Side-chain substitutions in an antibody Fv modelled against the TGS domain of threonine–tRNA ligase

A surface that intersperses exposed aliphatic side chains with charges of both signs poses a chemical problem: a binder must cover the nonpolar groups while compensating the neighbouring polar ones for the water they lose. The site considered here, on the TGS domain of threonine–tRNA ligase from Corynebacterium diphtheriae, is such a surface. All structures and effects on binding are computational predictions, not measurements.

Target sequence: MAHLIEAAPNPHQPFVVTAGVAVGAAMRELELPNKGPEAIVCVKDSEGTLRDLSFVPEQDSKFTPVP

Starting Fv: VH: QVQLVQSGAEVKKPGASVKVSCKAFGYTFTKHSIHWVRQAPGQGLEWVGWIIIEYGIARYAQKFQGRVTMTRDTSISTAYMELSRLRSDDTAVYYCARSKSGGPIRFDSWGQGTMVTVSS VL: DIQMTQSPSSVSASVGDRVTIACQASQYINKHLNWYQQRPGKAPQLLIYKASTLESGVPSRFSGSGSGTDFTLTINSLQPEDFATYYCQQNDDPPLTFGGGTKLEIK

A model of the two together, with the target as the first chain:
């Protein structure tokens, strides 16, 4: 399960991913870009660590797409 | 044991294309990403790009954008890198590498490398 | 793009020596840095990630330190099998760039 943080009005809108859900699965549920030059292939967590779409957080976590 | 086995050496003329394969063993192929790194003779390592295997989504370093395509076939646990419009400075050993799940992105398993030689 | 600068480009040392290799990033990268070893004719192998965490199976004579822009790989009590080229790599922001390498030669 995932949801957008509605108060972030920019092209790199943060989103929340439920523990145990892969980042890529959450992005698919949110219909975020997954093709072409705009495809999101990586994100940063709240500590600034780069994660790819295969990452599975162990607790509910906030991610910001990397352009 | 995790193992990545690459296709054999290639000799190409300028303007041609090459497609290198990387077959994965010993882990769940779709749960990880594959990165491609090249090394010209006597030179350092250069990151080419990566592919998220589950979704088939790839991103490339800007210098390769428009000339490289990374794909995979999950039915045979194989990743591919195709480089087009080859020129002599594309001569290098091309490696595939897996990024280990759980933790920061790092290349914990590497293929043996594929020498691609571009000469007239 | 984040530029990674290694120094020295080569170093000669004897078995048993302590060797230090430096890596500098062109911008702040926290601890988002990996170290690889490449023996002649072989693929690279991961030594250290997150600046200071040893990969499983790596001898304890290897250590890494640093944060921000300045990082160090140290080899205590150099062994003959440590004759190789060492690369740093940042994983803070794509493209995931490498340093130019440091070739360690036995004197």
């Amino acid at each position: 399960m995932a949801h957008l943080i509605e108060a972030a009005p920019n092209p790199h809108q943060p989103f929340v991913v439920t523990a145990g859900v892969a980042v890529g699965a959450a992005m698919r549920e949110l219909e975020l870009p997954n093709k072409g030059p705009e495809a999101i292939v990586c994100v940063k967590d709240s500590e600034g660590t780069l994660r790819d779409l295969s990452f599975v957080p162990e607790q509910d976590s906030k991610f910001t797409p990397v352009p | 044991q995790v193992q990545l086995v690459q296709s054999g050496a290639e000799v190409k003329k300028p303007g041609a294309s090459v497609k290198v394969s990387c077959k994965a063993f010993g882990y769940t192929f779709t749960k990880h990403s594959i990165h491609w790194v090249r090394q010209a003779p006597g030179q350092g390592l250069e990151w080419v790009g990566w592919i998220i295997i589950e979704y088939g989504i790839a991103r490339y370093a800007q210098k390769f954008q428009g000339r490289v395509t990374m794909t995979r076939d999950t039915s045979i646990s194989t990743a591919y890198m195709e480089l087009s419009r080859l020129r002599s400075d594309d001569t290098a050993v091309y490696y595939c590498a897996r990024s280990k799940s759980g933790g920061p992105i790092r290349f914990d398993s590497w293929g043996q490398g594929t020498m691609v030689t571009v000469s007239s | 793009d984040i530029q990674m600068t290694q120094s020295p480009s080569s170093v000669s040392a004897s078995v048993g020596d302590r060797v230090t290799i430096a890596c500098q990033a062109s911008q702040y990268i926290n601890k988002h840095l990996n170290w690889y070893q490449q023996r002649p004719g072989k693929a690279p192998q991961l030594l250290i990630y997150k600046a200071s965490t040893l990969e499983s199976g790596v001898p304890s004579r290897f250590s890494g330190s640093g944060s921000g822009t300045d990082f160090t790989l140290t080899i205590n009590s150099l062994q003959p099998e440590d004759f190789a080229t060492y690369y740093c790599q940042q994983n803070d922001d794509p493209p995931l760039t490498f340093g130019g390498g440091t070739k360690l030669e036995i004197k």

Binder residues are labelled HC (heavy chain) or LC (light chain) and numbered sequentially along each chain; unlabelled residues belong to the target. Initially, the second HC hypervariable loop covers Val41 and Leu53, the third lies against Leu50 and Arg51, and the LC reaches Lys44, Gly48 and Leu50. Each trial modifies the best design so far, termed the incumbent, and is compared with it.

Trial 1 makes LC Asn91Glu, at an asparagine that only grazes Leu50. Applied to the incumbent, the mutation is predicted to be binding-neutral and is not kept. The glutamate is just as marginal to Leu50, so its charge apparently finds no partner.

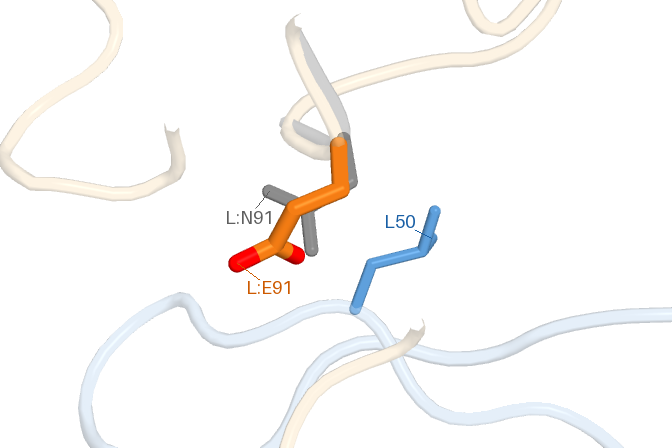
LC Asn91Glu beside Leu50, with the old side chain gray, the new one orange and the target blue, as in all close-ups. In every panel, a dashed line is a polar contact in that particular model; the text counts only contacts that most of the models share.

Trial 2 combines HC His32Tyr/Ile57Pro with LC Glu55Gln/Asp92Gln. HC His32 brushes Ser54, HC Ile57 rests on Asn34 and Val41, LC Glu55 has no persistent contact, and LC Asp92 holds Lys44 by a salt bridge and a backbone hydrogen bond. What the set produces is weaker predicted binding, and it is dropped. The proline only skims the target, the salt bridge disappears, and neither HC Tyr32 nor LC Gln55 engages. Hydrogen bonding to Asp52 also shifts from HC Ser33 to HC Ser101. Lost packing and a rearranged loop are plausible causes, although no mutation is isolated.

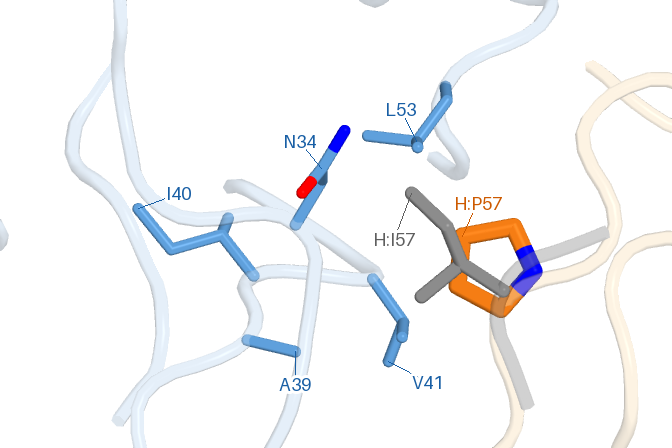
HC Ile57Pro with Asn34, Val41 and Leu53.

Trial 3, HC Ile57Lys, replaces the same isoleucine over Asn34 and Val41. Following this mutation, the Fv is predicted to bind more strongly, and it becomes the incumbent. The lysine hydrogen bonds to the backbone of Asn34. A flexible side chain ending in a donor probably suits this target loop because it can satisfy an exposed carbonyl, which isoleucine cannot.

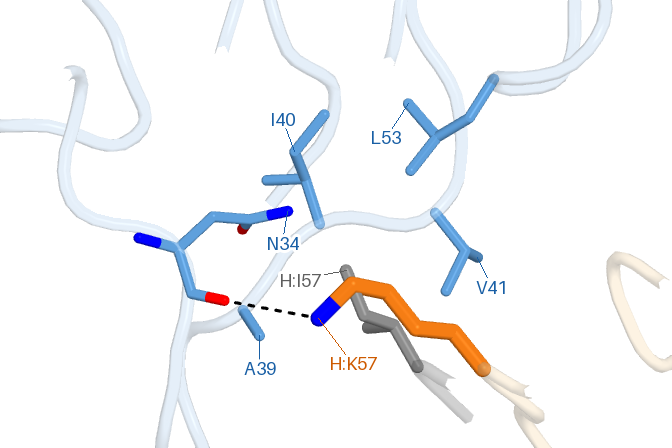
HC Ile57Lys with Asn34, Ala39 and Val41.

Trial 4 tests LC Asp92Gln alone, removing the carboxylate paired with Lys44. On the new incumbent, this is binding-neutral in the model and is not adopted. The backbone hydrogen bond survives, and neighbouring LC Asp93 takes over the salt bridge, which likely offsets the loss.

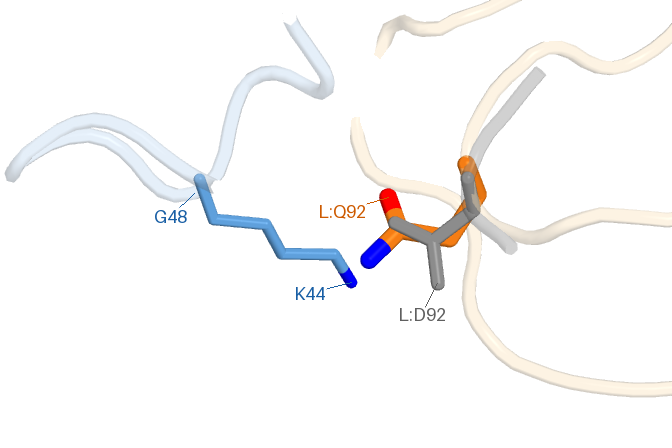
LC Asp92Gln with Lys44 and Gly48.

Trial 5 introduces HC Glu54Ser/Tyr55Trp/Arg59Trp/Ile105Asp. HC Glu54 has no stable partner, while HC Tyr55 lies against Gly24 and Leu53 and hydrogen bonds to the Ala25 backbone. HC Arg59 contacts Val41, and HC Ile105 covers Leu50 and Arg51. The computed result is weaker binding, so the incumbent stands. HC Trp55 spreads over more of the target, HC Trp59 still meets Val41 and HC Ser54 grazes Ser54, but HC Asp105 disengages and the backbone hydrogen bond from HC Gly103 to Arg51 is lost. Replacing a hydrophobic contact with a carboxylate may outweigh the added aromatic packing, though the effects cannot be separated.

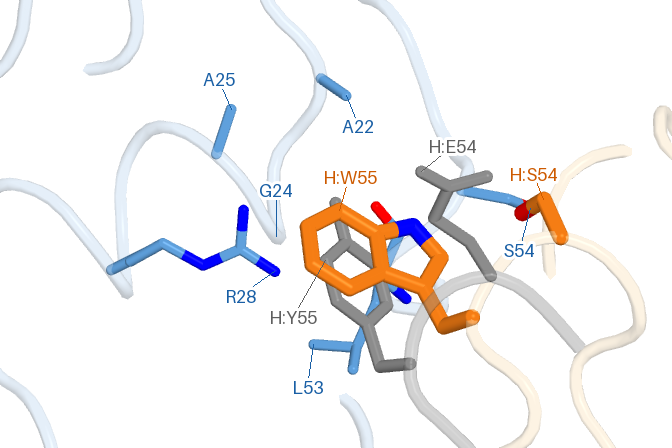
HC Glu54Ser/Tyr55Trp with Gly24, Ala25, Arg28, Leu53 and Ser54.

Trial 6 joins HC Ser33Arg/Ile52Asn/Glu54His to LC Asp92Arg. HC Ser33 hydrogen bonds to Asp52, HC Ile52 sits against Val41 and Asp52, HC Glu54 is unengaged, and LC Asp92 pairs with Lys44. After these changes, the Fv is expected to bind far more weakly, and they are discarded. The model cannot place the variant reliably, so its contacts are unknown. Crowding near Asp52, lost nonpolar contact and repulsion from Lys44 are all candidates.

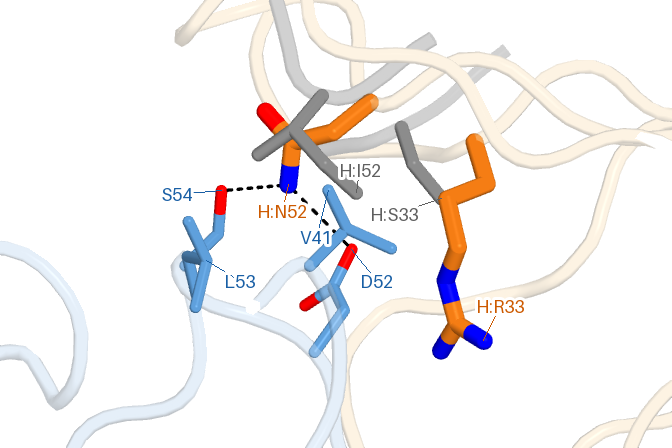
HC Ser33Arg/Ile52Asn with Val41, Asp52, Leu53 and Ser54.

Trial 7, HC Tyr55Asp, removes the ring that touches Gly24 and Leu53 and the hydroxyl that bonds to the Ala25 backbone. Applied to the incumbent, it favors binding in the prediction and is carried forward. The aspartate keeps contact with Leu53 and forms a salt bridge with Arg28, on a target helix. HC Glu54 now pairs with that arginine too, and HC Lys57 settles against Asn34. Charge complementarity appears to be worth more at this edge than aromatic surface.

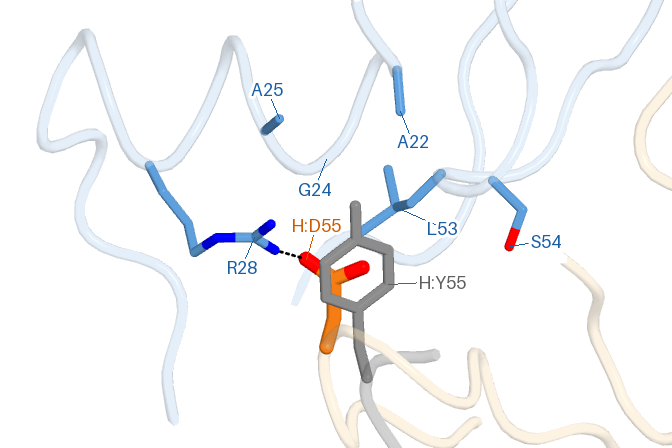
HC Tyr55Asp with Gly24, Ala25, Arg28 and Leu53.

Trial 8 combines HC Ser33Ala/Trp50Ile/Pro104Glu with LC Asp92Gln. Beforehand, HC Ser33 bonds to Asp52, HC Trp50 covers Val41 and Cys42, HC Pro104 skims Arg51, and LC Asp92 pairs with Lys44. What the combination produces is tighter predicted binding, and the whole set passes into the incumbent. HC Ala33 touches Asp52 only lightly, with HC Ser99 supplying the hydrogen bond instead. HC Ile50 retains Val41, HC Glu104 grazes Thr49 and Arg51, and LC Gln92 keeps the backbone bond to Lys44. Elsewhere, HC Arg59 gains contact with Glu38 and LC His32 with Thr49, while some contacts with Cys42, Leu53 and Pro67 lapse. Smaller side chains at HC 33 and 50 may let the surfaces seat differently, but the credit belongs to the group.

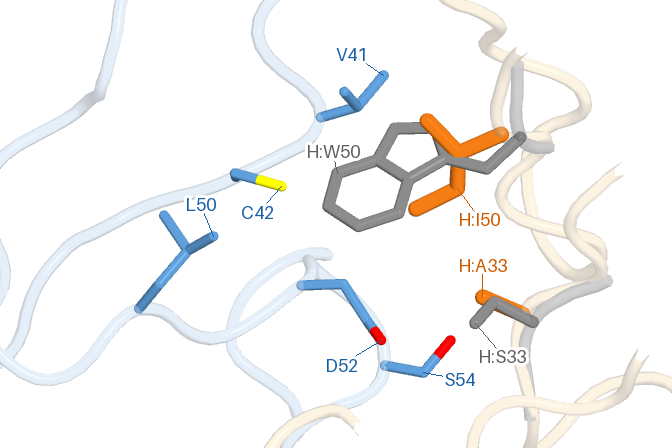
HC Ser33Ala/Trp50Ile with Val41, Cys42, Asp52 and Ser54.

Trial 9 makes HC Ala33Asp/Lys57Pro/Ser99Thr/Glu104Pro. The alanine lies near Asp52 and Ser54, the lysine bonds to the Asn34 backbone, the serine bonds to Asp52, and the glutamate borders Thr49 and Arg51. Following these mutations, modelled binding is far weaker, and none is kept. HC Thr99 preserves its hydrogen bond and HC Pro104 remains peripheral. HC Pro57 rests on the target loop but cannot donate to its backbone, and HC Asp33 puts a negative charge next to Asp52. The repulsion and the missing donor could both contribute.

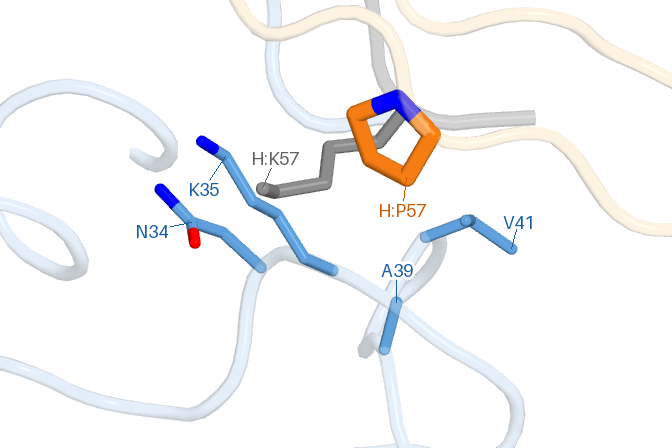
HC Lys57Pro with Asn34, Lys35, Ala39 and Val41.

Trial 10, LC Gln92Met, alters a residue that makes a backbone hydrogen bond to Lys44. Applied to the incumbent, it is computed to be binding-neutral and is set aside. Methionine loses that bond and makes only glancing contact with Lys44 and Leu50, which suggests that the bond contributes little.

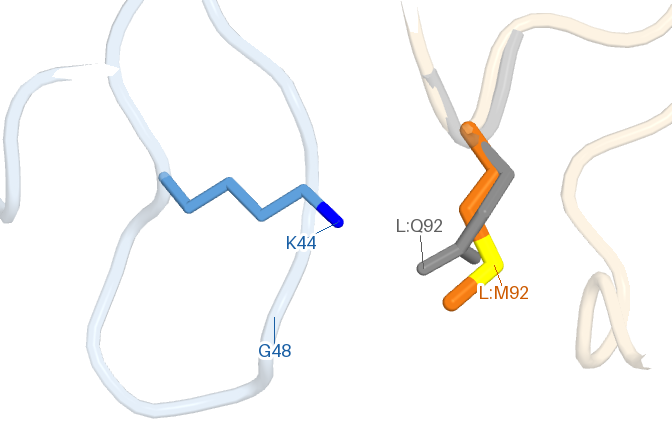
LC Gln92Met with Lys44 and Gly48.

Trial 11 introduces HC Ala33Arg/Ile52Arg/Ala58Leu/Ile105Trp. HC Ala33 grazes Asp52 and Ser54, and HC Ala58 grazes Val41. HC Ile52 lies across Val41, Asp52 and Leu53, and HC Ile105 across Leu50 and Arg51. The set produces far weaker predicted binding and is rejected. No dependable binding geometry emerges. Every replacement is larger than the original, so steric obstruction is a reasonable inference.

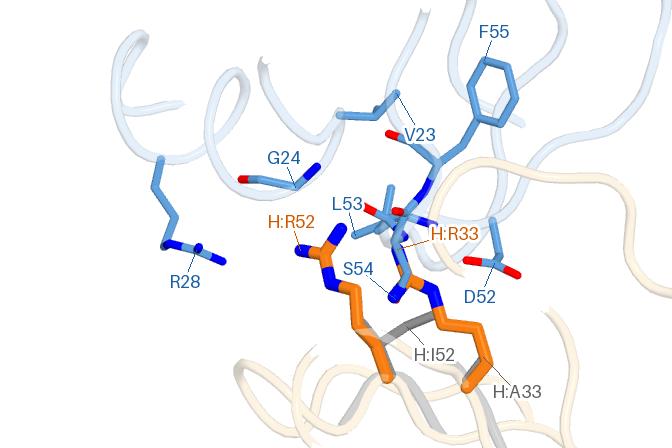
HC Ala33Arg/Ile52Arg, superimposed on the incumbent's pose, with Arg28, Asp52, Leu53 and Ser54.

Trial 12 pairs HC Ile52Trp/Glu104Tyr/Ile105Lys with LC Gln92Leu. The isoleucines cover Val41 and the stretch from Leu50 to Leu53, HC Glu104 borders Thr49 and Arg51, and LC Gln92 bonds to Lys44. With these mutations, the Fv is predicted to bind far more weakly, and the incumbent remains. The variant's orientation is too uncertain to assign contacts. Bulk at HC 52 or a positive charge at HC 105, beside Arg51, might be responsible.

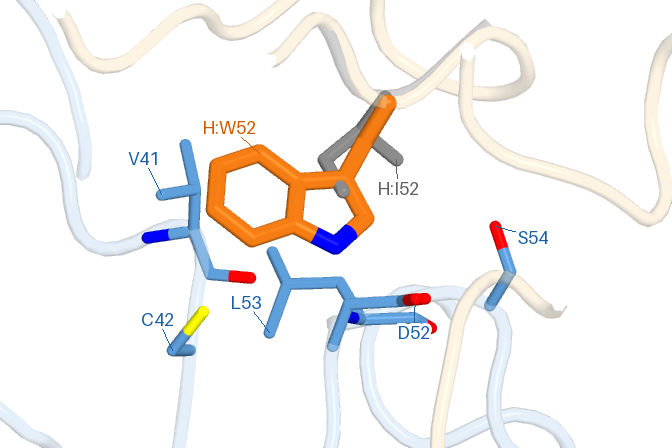
HC Ile52Trp, superimposed on the incumbent's pose, with Val41, Cys42, Asp52 and Leu53.

Trial 13 combines HC Arg59Met/Ile105Trp with LC His32Ser/Leu96Phe. HC Arg59 lies along Glu38 and Val41 and bonds to the Ala39 backbone, HC Ile105 covers Leu50 and Arg51, LC His32 meets Thr49, and LC Leu96 brushes Leu50. Applied together, the mutations strongly disfavor binding in the model and are dropped. No reliable complex is available to explain this. The new aromatic rings may compete for space around Leu50, and methionine cannot reproduce the arginine's hydrogen bond.

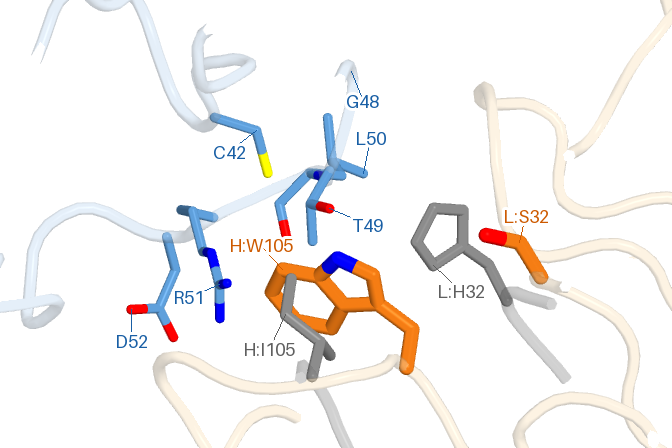
HC Ile105Trp and LC His32Ser with Gly48, Thr49, Leu50 and Arg51.

Trial 14, HC Glu54Ala, removes a carboxylate that forms a salt bridge with Arg28. What it produces is essentially unaltered predicted binding, so the glutamate stays. The alanine makes no lasting contact. HC Asp55 presumably satisfies Arg28 well enough alone, and an exposed ion pair often adds little once desolvation is paid for.

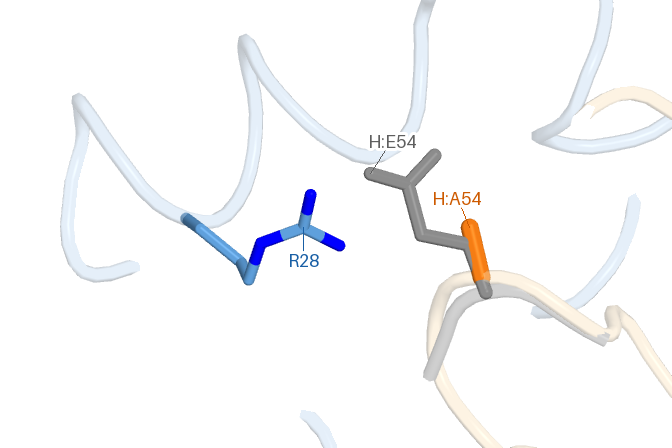
HC Glu54Ala with Arg28.

Trial 15, HC Glu104Pro, restores the starting residue where glutamate lightly touches Thr49 and Arg51. Following the reversion, the Fv is expected to bind about as strongly as before, and the incumbent is unchanged. Proline is similarly peripheral, while HC Ile105 gains contact with Asp52 and HC Ser101 loses Ser54. The glutamate is therefore unlikely to account for the gain in trial 8.

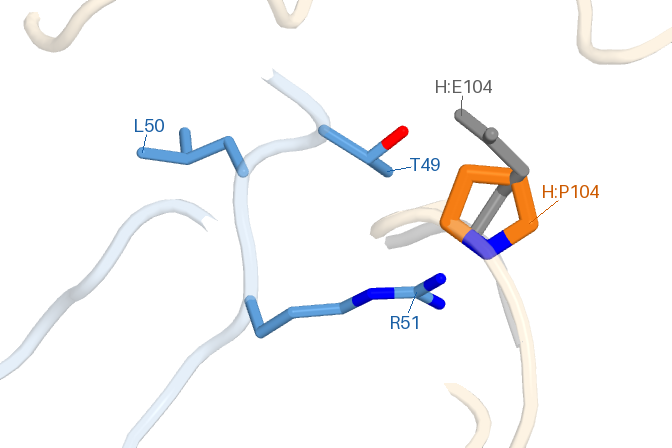
HC Glu104Pro with Thr49, Leu50 and Arg51.

Trial 16 makes HC Ala33Asp alone, at the methyl group just within reach of Asp52 and Ser54. Applied to the incumbent, it is predicted to disfavor binding severely and is not kept. The aspartate hydrogen bonds to Ser54 but sits close to Asp52, and the contacts of HC Ile52 with Asp52 and HC Ser101 with Ser54 are lost. Repulsion between confined carboxylates probably overwhelms the new bond. This mutation alone could explain the outcome of trial 9.

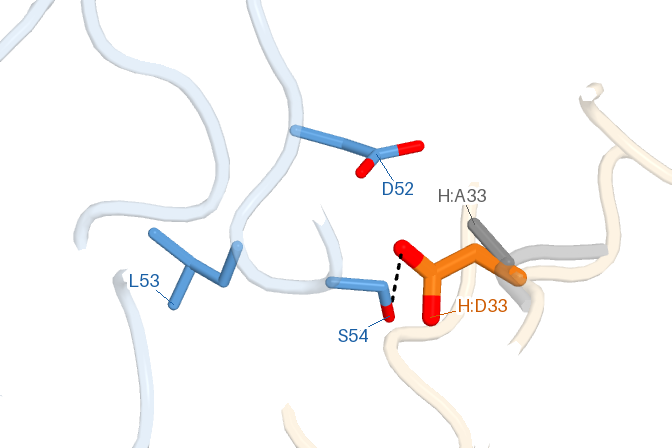
HC Ala33Asp with Asp52, Leu53 and Ser54.

Trial 17, LC Asn91Ile, returns to the asparagine on the fringe of Leu50. The computed result is much the same binding, and the mutation is not adopted. Isoleucine engages Leu50 no more than asparagine or glutamate does, so this position seems too remote for its chemistry to matter much.

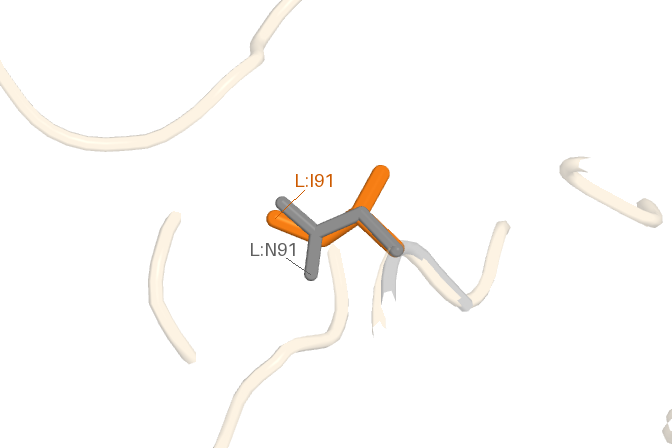
LC Asn91Ile, with no target residue near enough to be drawn.

Trial 18, HC Ser99Arg, replaces the serine that hydrogen bonds to Asp52. Following this mutation, the Fv is predicted to bind more weakly, and the serine stays. Arginine forms a salt bridge with Asp52 but also approaches Arg51, and HC Ser101 loses contact with Ser54. Because the target's opposite charges are adjacent, a long cation likely cannot reach one without being repelled by the other, a difficulty that serine and threonine avoid.

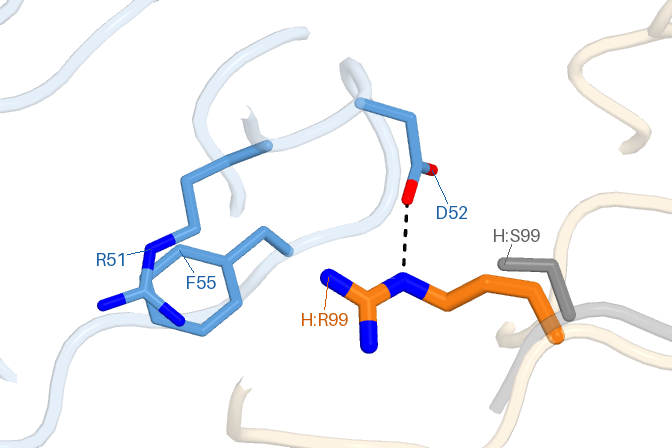
HC Ser99Arg with Arg51, Asp52 and Phe55.

The best design overall is the incumbent established in trial 8, carrying HC Ser33Ala/Trp50Ile/Tyr55Asp/Ile57Lys/Pro104Glu and LC Asp92Gln. Its predicted binding is far better than that of the starting Fv, and its interface is modelled with confidence.

Final Fv: VH: QVQLVQSGAEVKKPGASVKVSCKAFGYTFTKHAIHWVRQAPGQGLEWVGIIIIEDGKARYAQKFQGRVTMTRDTSISTAYMELSRLRSDDTAVYYCARSKSGGEIRFDSWGQGTMVTVSS VL: DIQMTQSPSSVSASVGDRVTIACQASQYINKHLNWYQQRPGKAPQLLIYKASTLESGVPSRFSGSGSGTDFTLTINSLQPEDFATYYCQQNQDPPLTFGGGTKLEIK

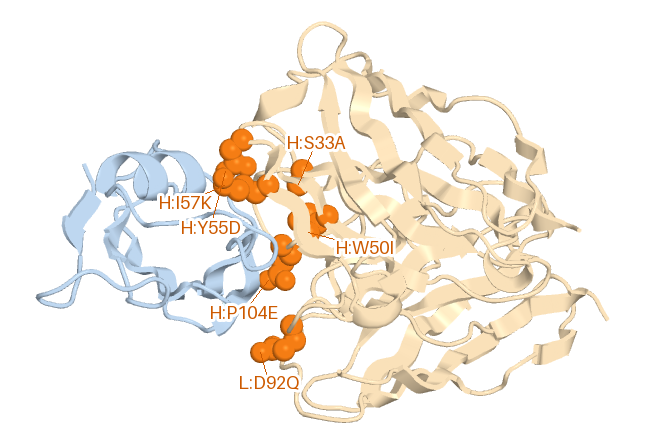
The whole final complex, with the target pale blue, the binder pale orange and the side chains that differ from the start as orange spheres.

Against this target, the predictions favor an aliphatic centre bordered by well-matched polar groups. HC Ile50 and Ile52 cover Val41, the latter also reaching Leu53, while HC Ile105 and LC Pro94 cover Leu50. At the border, the individually supported gains are an aspartate at HC 55, facing Arg28, and a lysine at HC 57, donating to the Asn34 backbone. HC Arg59 bonds to the backbone of Ala39, the HC Gly103 backbone bonds to Arg51, and an acid at LC 92 or 93 pairs with Lys44. Around Asp52, small neutral side chains are preferred: alanine at HC 33 and a hydroxyl donor at HC 99. HC 54, HC 104, LC 91 and LC 92 tolerate the single substitutions tried.

The predictions argue against an acid at HC 33 and an arginine at HC 99, each of which gains a polar bond while approaching a like charge. They also disfavor designs with bulky, polar or charged replacements for HC Ile52 and Ile105, or with proline at HC 57, although that evidence comes only from combined mutations.